Engineer: The target is a DUF1499 domain-containing protein from Bacillus coahuilensis, possibly just one domain of it. Its sequence is: MVIQIQNPLTPCKRGSKNCVSSVNNPSHSYSYIEPISFHNTPSSGDILSLIKSELKNDRHATLTEERDHFLHYVFTTSWLNFKDEVYFFHDQNEKVVHIKSSSRIGYYDFHTNRKRLDRIRHAIETNMQIK

The starting design is a 72-residue minibinder: QSIEELVAQFSPEIRKAAYELFKKFVEAVGDDKAGDAVHADLLKLKKKYGEDAGKAAMKWINYYMKEKAENQ

Predicted complex (target, then binder):
Amino acid sequence: MVIQIQNPLTPCKRGSKNCVSSVNNPSHSYSYIEPISFHNTPSSGDILSLIKSELKNDRHATLTEERDHFLHYVFTTSWLNFKDEVYFFHDQNEKVVHIKSSSRIGYYDFHTNRKRLDRIRHAIETNMQIK
Amino acid sequence: QSIEELVAQFSPEIRKAAYELFKKFVEAVGDDKAGDAVHADLLKLKKKYGEDAGKAAMKWINYYMKEKAENQ
């Protein structure tokens, strides 16, 4: 018997200019971002620990919820103290971490949400490749 | 709520400076390099006039982007 943990992340709203997620339709490229992929198969605990270690010293990041396979952070932007909701979900079957970053309010983010997730992905991939 | 009401809390000097930045934003829509330049100018506006100028500029920007999203 296999118990499946459902992905709690939801797509960004249509036409949004302040949200990106890996659960959006890839053909809608503005809001779509690729998930973090792993070619080895670390446990969910190891993957979540790696993400937490990467964000541990980020003064703008606050961990607000952790569940099995899932992390929720709130980021405060340095430029006007906006709050962004950032989510990570490890999908064991697809061997990816689904990601979403969206601004709590407003309609435009100067690409902050995408730049944040790109930075985090590159840091995670670099740490894995260095070893 | 009208854009005049959204920015009424800011001084005339702040509103003028923020509106000039907003005009640059409108010209930059759809151009990522121009958008990055506007974002940098927003940070300079904040440094020169304080947080209120940044907030005022974002009131215009968000109002504009909301109207565009609702009129499709």
């Amino acid at each position: 018997m296999v118990i499946q943990i459902q992905n709690p992340l939801t797509p960004c709203k249509r036409g949004s200019k302040n949200c990106v997620s890996s659960v959006n339709n890839p053909s809608h490229s503005y809001s779509y971002i690729e998930p973090i992929s792993f070619h080895n198969t670390p446990s969910s605990g190891d993957i979540l620990s790696l993400i937490k270690s990467e964000l541990k010293n980020d003064r703008h990041a606050t961990l607000t919820e952790e569940r099995d396979h899932f992390l929720h952070y709130v980021f405060t932007t340095s430029w006007l103290n906006f709050k962004d909701e950032v989510y990570f979900f490890h999908d064991q079957n697809e061997k990816v971490v689904h990601i979403k970053s969206s601004s709590r309010i407003g309609y435009y983010d100067f690409h902050t949400n995408r730049k944040r997730l790109d930075r985090i992905r590159h840091a995670i991939e670099t740490n894995m490749q260095i070893k | 709520q009208s854009i005049e009401e959204l920015v009424a809390q800011f001084s005339p000097e702040i509103r003028k400076a923020a509106y000039e930045l907003f005009k640059k934003f409108v010209e930059a829509v759809g151009d990522d390099k121009a958008g990055d330049a506007v974002h940098a100018d927003l940070l300079k506006l904040k440094k020169k006039y304080g947080e209120d100028a940044g907030k005022a500029a974002m009131k215009w920007i968000n109002y504009y982007m909301k109207e565009k999203a609702e009129n499709q």

Where does it sit?

Analyst: Mostly against two target loops, one carrying Trp79 and Leu80, the other Tyr107, Tyr108, Phe110 and His111, with Lys17, Phe82 and Lys115 nearby. The binder presents its second, third and fourth helices. Every structure and binding effect here is computed by a model, not measured.

Engineer: The starting design is our reference until a round beats it, and all mutations are in the binder. What does p.Ile61Leu do to binding?

Analyst: It is predicted to impair it. Ile61, in helix 4, rests against the target's Tyr108 and Phe110. Leucine is equally large but branches farther from the backbone, so shape may matter here. The variant cannot be placed reliably, leaving its contacts unknown.

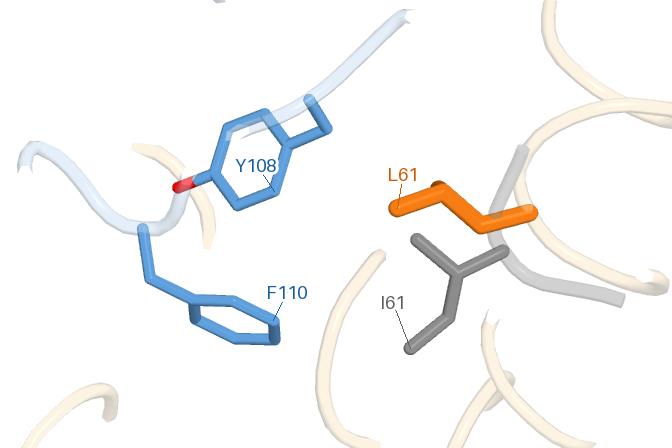
The p.Ile61Leu variant overlaid on the reference pose near target Tyr108 and Phe110, with the old side chain gray, the new one orange and target residues blue. The close-ups each come from a single predicted structure, whose polar contacts are dashed; only those that persist from model to model count as bonds in the text.

Engineer: Is the binder improved by p.Phe25Lys?

Analyst: It appears not; predicted binding worsens sharply. Phe25 reaches from helix 2 to the same target rings, Tyr108 and Phe110. No dependable complex emerges with lysine, whose flexible, charged chain is probably a poor substitute for a flat aromatic face.

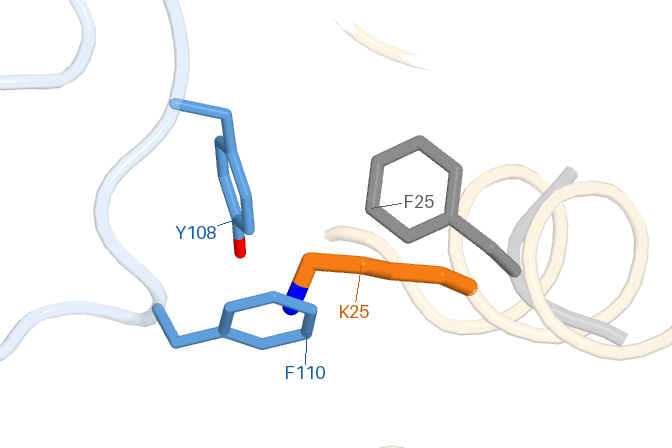
The p.Phe25Lys variant overlaid on the reference pose, beside target Tyr108 and Phe110.

Engineer: Would swapping the reference for p.Asp36Tyr improve our hit?

Analyst: No, the model predicts a major setback. Asp36, in helix 3, forms a salt bridge with the target's Lys115. Tyrosine removes the negative charge and adds bulk, either of which could explain why the binding arrangement becomes uncertain.

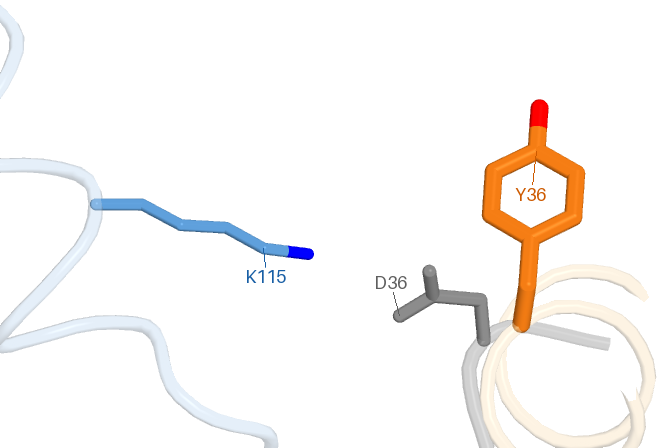
The p.Asp36Tyr variant overlaid on the reference pose, beside target Lys115.

Engineer: Does p.Glu51Lys hurt binding?

Analyst: No, it is predicted to help. In helix 4, Glu51 only grazes the target's Leu80. Lysine lies against that leucine and hydrogen-bonds to the target's Asn81, so its hydrocarbon stem and polar tip both seem useful. This variant becomes the reference.

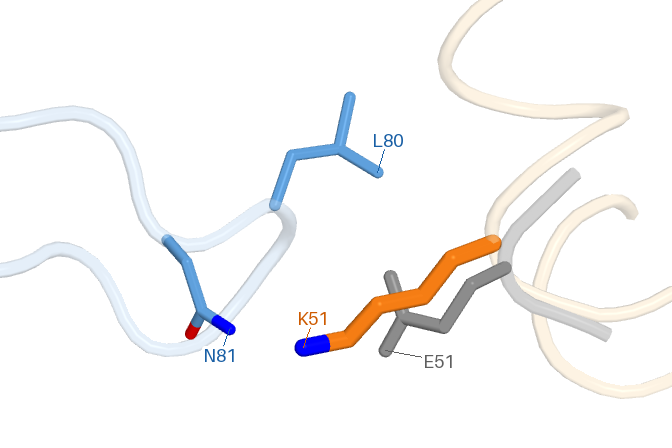
Close-up of p.Glu51Lys with target Leu80 and Asn81.

Engineer: Suppose I say p.Leu43Ile would impair recognition of the target. True?

Analyst: True, modelled recognition declines. Leu43, in helix 3, sits against the target's Trp79, whereas isoleucine hardly reaches it. Branching next to the backbone probably puts the bulk too far from the ring.

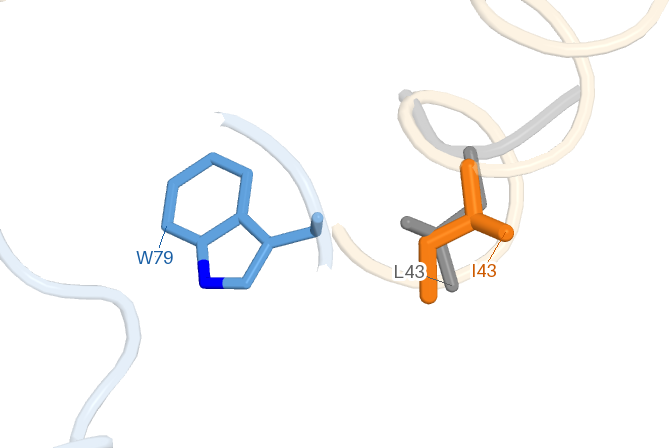
Close-up of p.Leu43Ile with target Trp79.

Engineer: Explain what p.Gly54Val does to binding.

Analyst: It weakens predicted binding. Gly54, in helix 4, just brushes the target's Leu80, while valine presses on both Trp79 and Leu80. However, two hydrogen bonds to the target backbone disappear: binder Lys46 to Trp79, and binder Asn62 to Tyr108. The added bulk may nudge the partners out of alignment.

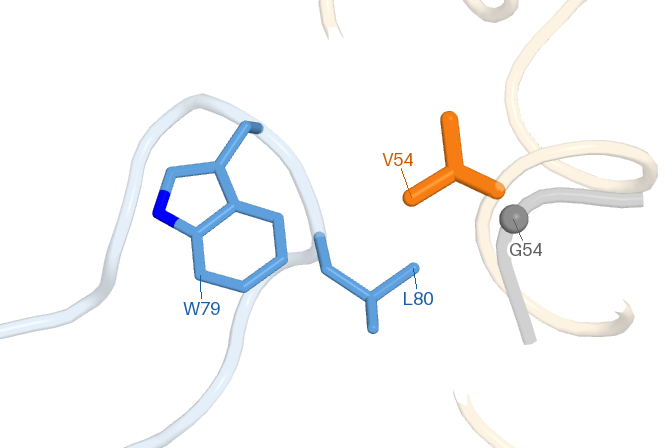
Close-up of p.Gly54Val with target Trp79 and Leu80.

Engineer: Is p.Ile61Phe an improvement?

Analyst: It appears not; computed binding is much worse, and the binder's placement is doubtful. Aromatic rings often pair well, but the space isoleucine fills beside the target's Tyr108 and Phe110 may not accommodate another ring.

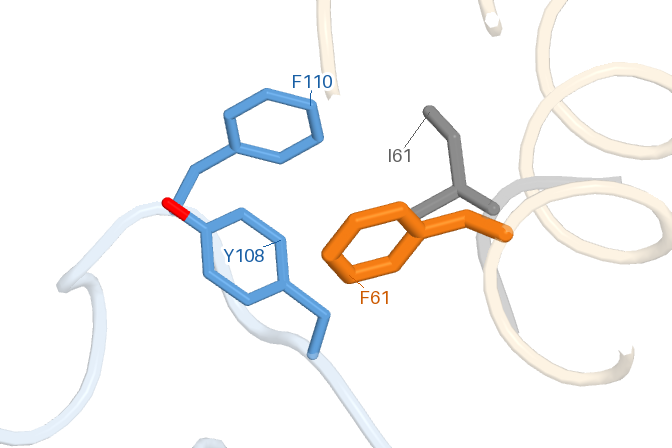
The p.Ile61Phe variant overlaid on the reference pose, beside target Tyr108 and Phe110.

Engineer: Would trading the reference for p.Asp32Asn put us ahead?

Analyst: No, it is a large predicted setback. Asp32, in helix 3, hydrogen-bonds to the target's His111. Asparagine has a similar shape and can also hydrogen-bond, so the missing charge may be responsible, but there is no trustworthy structure to confirm that.

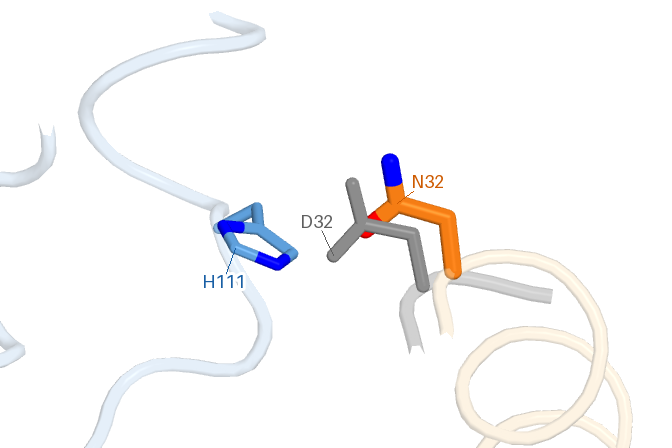
The p.Asp32Asn variant overlaid on the reference pose, beside target His111.

Engineer: Does p.Lys66Tyr hurt?

Analyst: Yes, it badly hurts predicted binding. Lys66, in helix 4, lies along the target's Tyr107. A flexible chain may follow that ring better than a rigid tyrosine can, though the variant's position is too uncertain to tell.

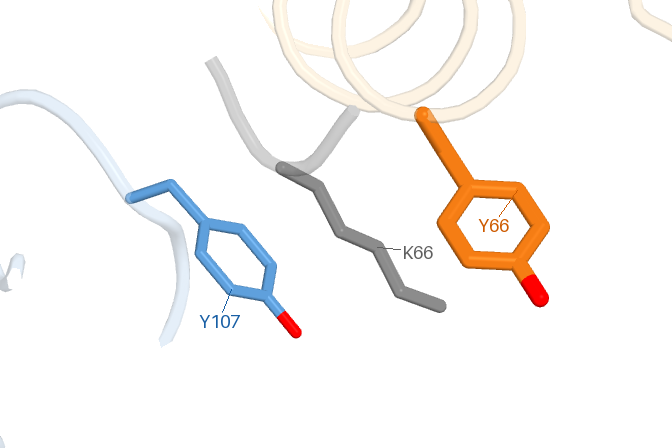
The p.Lys66Tyr variant overlaid on the reference pose, beside target Tyr107.

Engineer: True or false: p.Leu43Ala would impair recognition?

Analyst: True, and severely in the model, which finds no convincing fit. Alanine's lone methyl is probably too short to replace leucine against the target's Trp79. That agrees with the milder loss when isoleucine loosens the same contact.

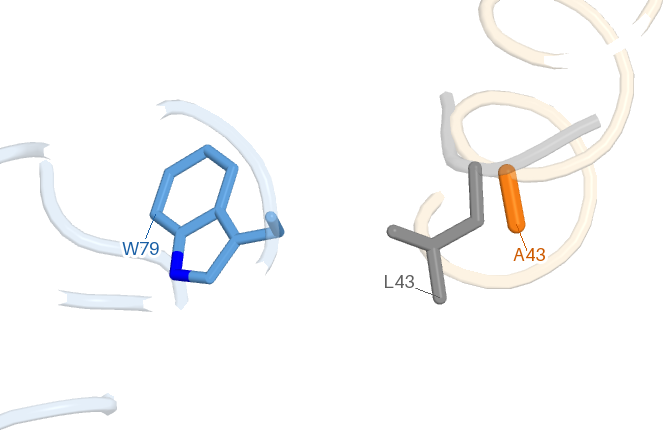
The p.Leu43Ala variant overlaid on the reference pose, beside target Trp79.

Engineer: What does p.Phe25Ile do to binding?

Analyst: It is expected to impair it greatly, and the complex is left unresolved. Isoleucine is nonpolar but shorter and not flat, so hydrophobicity alone seems insufficient to replace phenylalanine against the target's Tyr108 and Phe110.

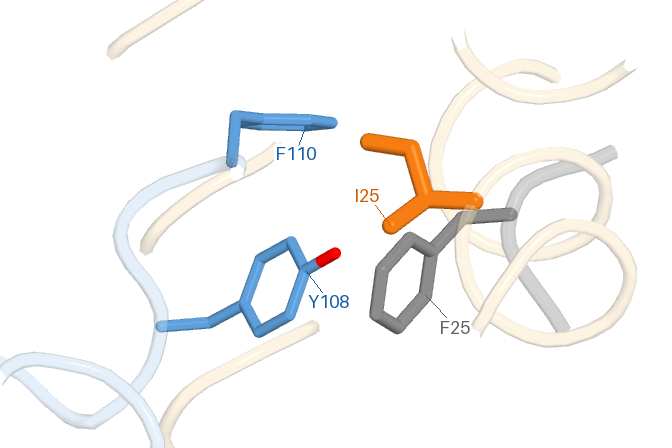
The p.Phe25Ile variant overlaid on the reference pose, beside target Tyr108 and Phe110.

Engineer: Is the binder improved by p.Asp36Tyr now that it carries Lys51?

Analyst: It appears not; predicted binding again falls steeply, with no reliable placement. The new background evidently does not make up for losing the salt bridge to the target's Lys115.

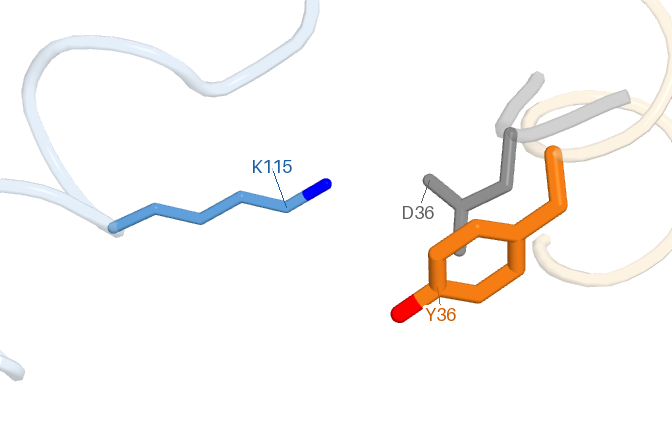
The p.Asp36Tyr variant overlaid on the Lys51 reference pose, beside target Lys115.

Engineer: Would switching to p.Val38Trp improve our hit?

Analyst: No, the prediction is a serious setback. Valine, in helix 3, nestles against the target's Phe110, which several other binder side chains also touch. Tryptophan probably overcrowds that group, although the model settles on no clear arrangement.

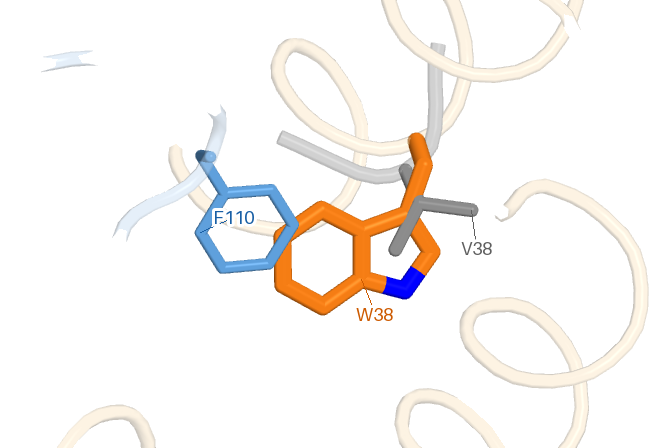
The p.Val38Trp variant overlaid on the reference pose, beside target Phe110.

Engineer: Does p.Met65Ile harm binding?

Analyst: Yes, the computed harm is large. Met65, in helix 4, contacts the target's Lys17 and Tyr108. Shorter, stiffer isoleucine may be unable to reach both, but its contacts cannot be established.

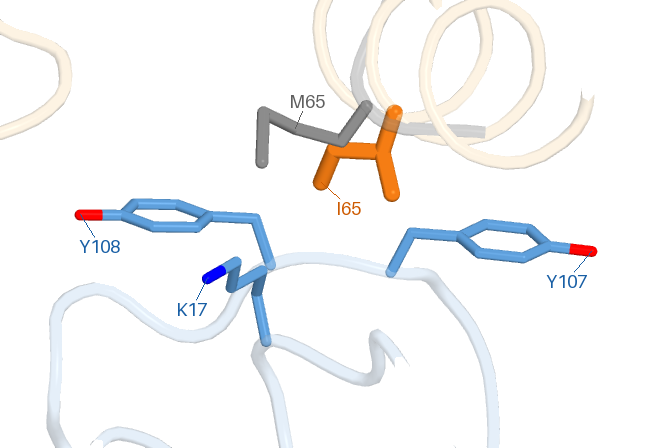
The p.Met65Ile variant overlaid on the reference pose, beside target Lys17, Tyr107 and Tyr108.

Engineer: Say that p.Ile61Leu, this time alongside Lys51, would impair recognition. True?

Analyst: True, predicted recognition suffers greatly. The binder adopts a different pose, with Leu61 against the target's Trp79 and Phe82 instead of Tyr108 and Phe110. Taken with the earlier rounds, this suggests isoleucine's shape helps hold the original orientation.

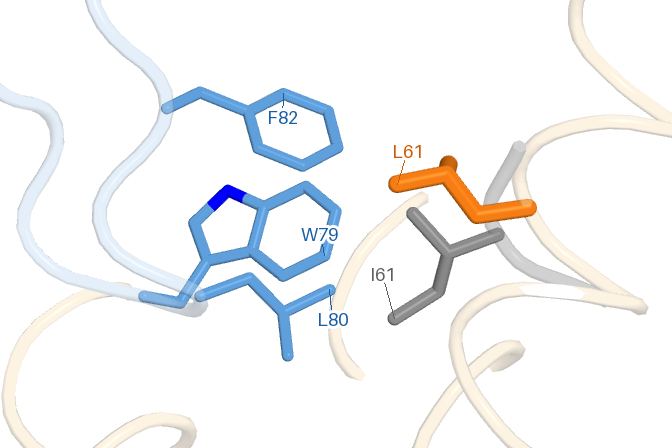
Close-up of p.Ile61Leu with the previous binder overlaid on the new pose, beside target Trp79, Leu80 and Phe82.

Engineer: Explain the effect of p.Phe25Tyr.

Analyst: It strongly impairs modelled binding and leaves the docking uncertain. Tyrosine keeps the ring that meets the target's Tyr108 and Phe110, adding only a hydroxyl. That group may lack room or a hydrogen-bond partner. With lysine and isoleucine also losing, the position seems to need phenylalanine's shape and nonpolar character together.

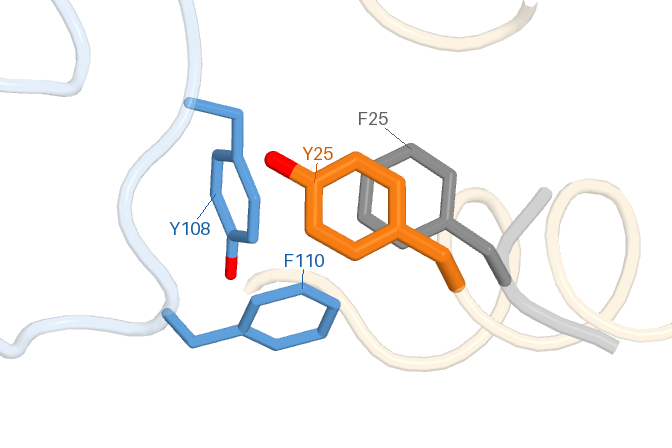
The p.Phe25Tyr variant overlaid on the reference pose, beside target Tyr108 and Phe110.

Engineer: Is the binder improved by p.Gly35Ile?

Analyst: It appears so, with a large predicted gain. Gly35, in helix 3, makes only glancing contact with the target's Phe110, while isoleucine settles against Tyr108. It probably fills an empty space with nonpolar surface, and replacing glycine may also steady the helix. The reference now carries Ile35 and Lys51.

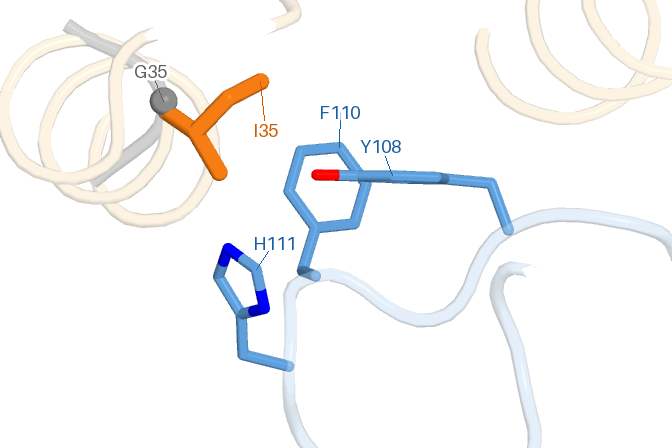
Close-up of p.Gly35Ile with target Tyr108, Phe110 and His111.

Engineer: Would replacing that reference with p.Leu43Glu be a step forward?

Analyst: No, it is expected to be a big step back. Glutamate scarcely meets the target's Trp79. The binder's His39 and Leu42 lose that ring too, and its Lys46 loses a hydrogen bond to the target's Ser78 backbone. Binder Lys51 gains contact with Trp79, but not enough to compensate. A charge here seems to unsettle the whole nonpolar cluster.

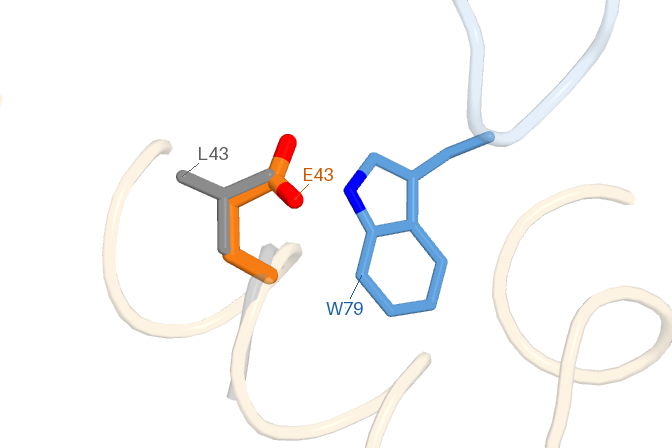
Close-up of p.Leu43Glu with target Trp79.

Engineer: Does p.Lys55Tyr hurt binding?

Analyst: No, the model says it helps. Lys55, in helix 4, only skims the target's Leu80. Tyrosine leans on that residue and hydrogen-bonds to its backbone, a pairing that plausibly suits a ring with a polar tip. We keep this mutation.

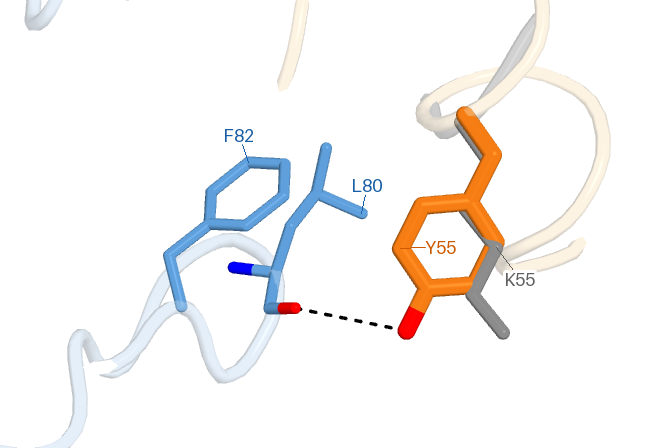
Close-up of p.Lys55Tyr with target Leu80 and Phe82.

Engineer: Which design is best overall?

Analyst: The one with p.Gly35Ile+p.Glu51Lys+p.Lys55Tyr. Its predicted binding is far better than the starting design's, and its interface is modelled with confidence. Its sequence is: QSIEELVAQFSPEIRKAAYELFKKFVEAVGDDKAIDAVHADLLKLKKKYGKDAGYAAMKWINYYMKEKAENQ

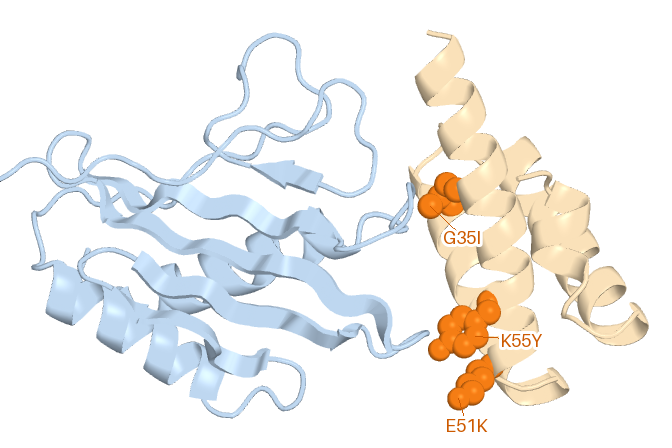
The whole final complex, with the target pale blue, the binder pale orange and the side chains that differ from the start as orange spheres.

Engineer: So what does this target want from a binder?

Analyst: The predictions favor closely fitted nonpolar side chains around its exposed rings. On the binder, Phe25, Ile35, Val38 and Ile61 surround the target's Tyr108 and Phe110, while Leu42 and Leu43 cover Trp79. Binder His39 and Met58 span Trp79 and Phe110, and long, flexible Met65 and Lys66 lie by Tyr107.

They also favor polar anchors: binder Asp36 for the target's Lys115, Lys46 for the Ser78 and Trp79 backbone, Asn62 for the Tyr107 and Tyr108 backbone, and Tyr55 for the Leu80 backbone. The binder's Asp32 and Lys51 are worth keeping on the evidence of their rounds, although neither is among the final model's main contacts.

Engineer: And what should we avoid?

Analyst: The predictions disfavor reshaping binder positions 25, 43, 61 and 65, even conservatively, removing the negative charge at 32 or 36, putting a charge at 25 or 43, and adding bulk at 38, 54 or 66. They favor new contacts from positions that hardly reach the target, provided the existing backbone hydrogen bonds survive.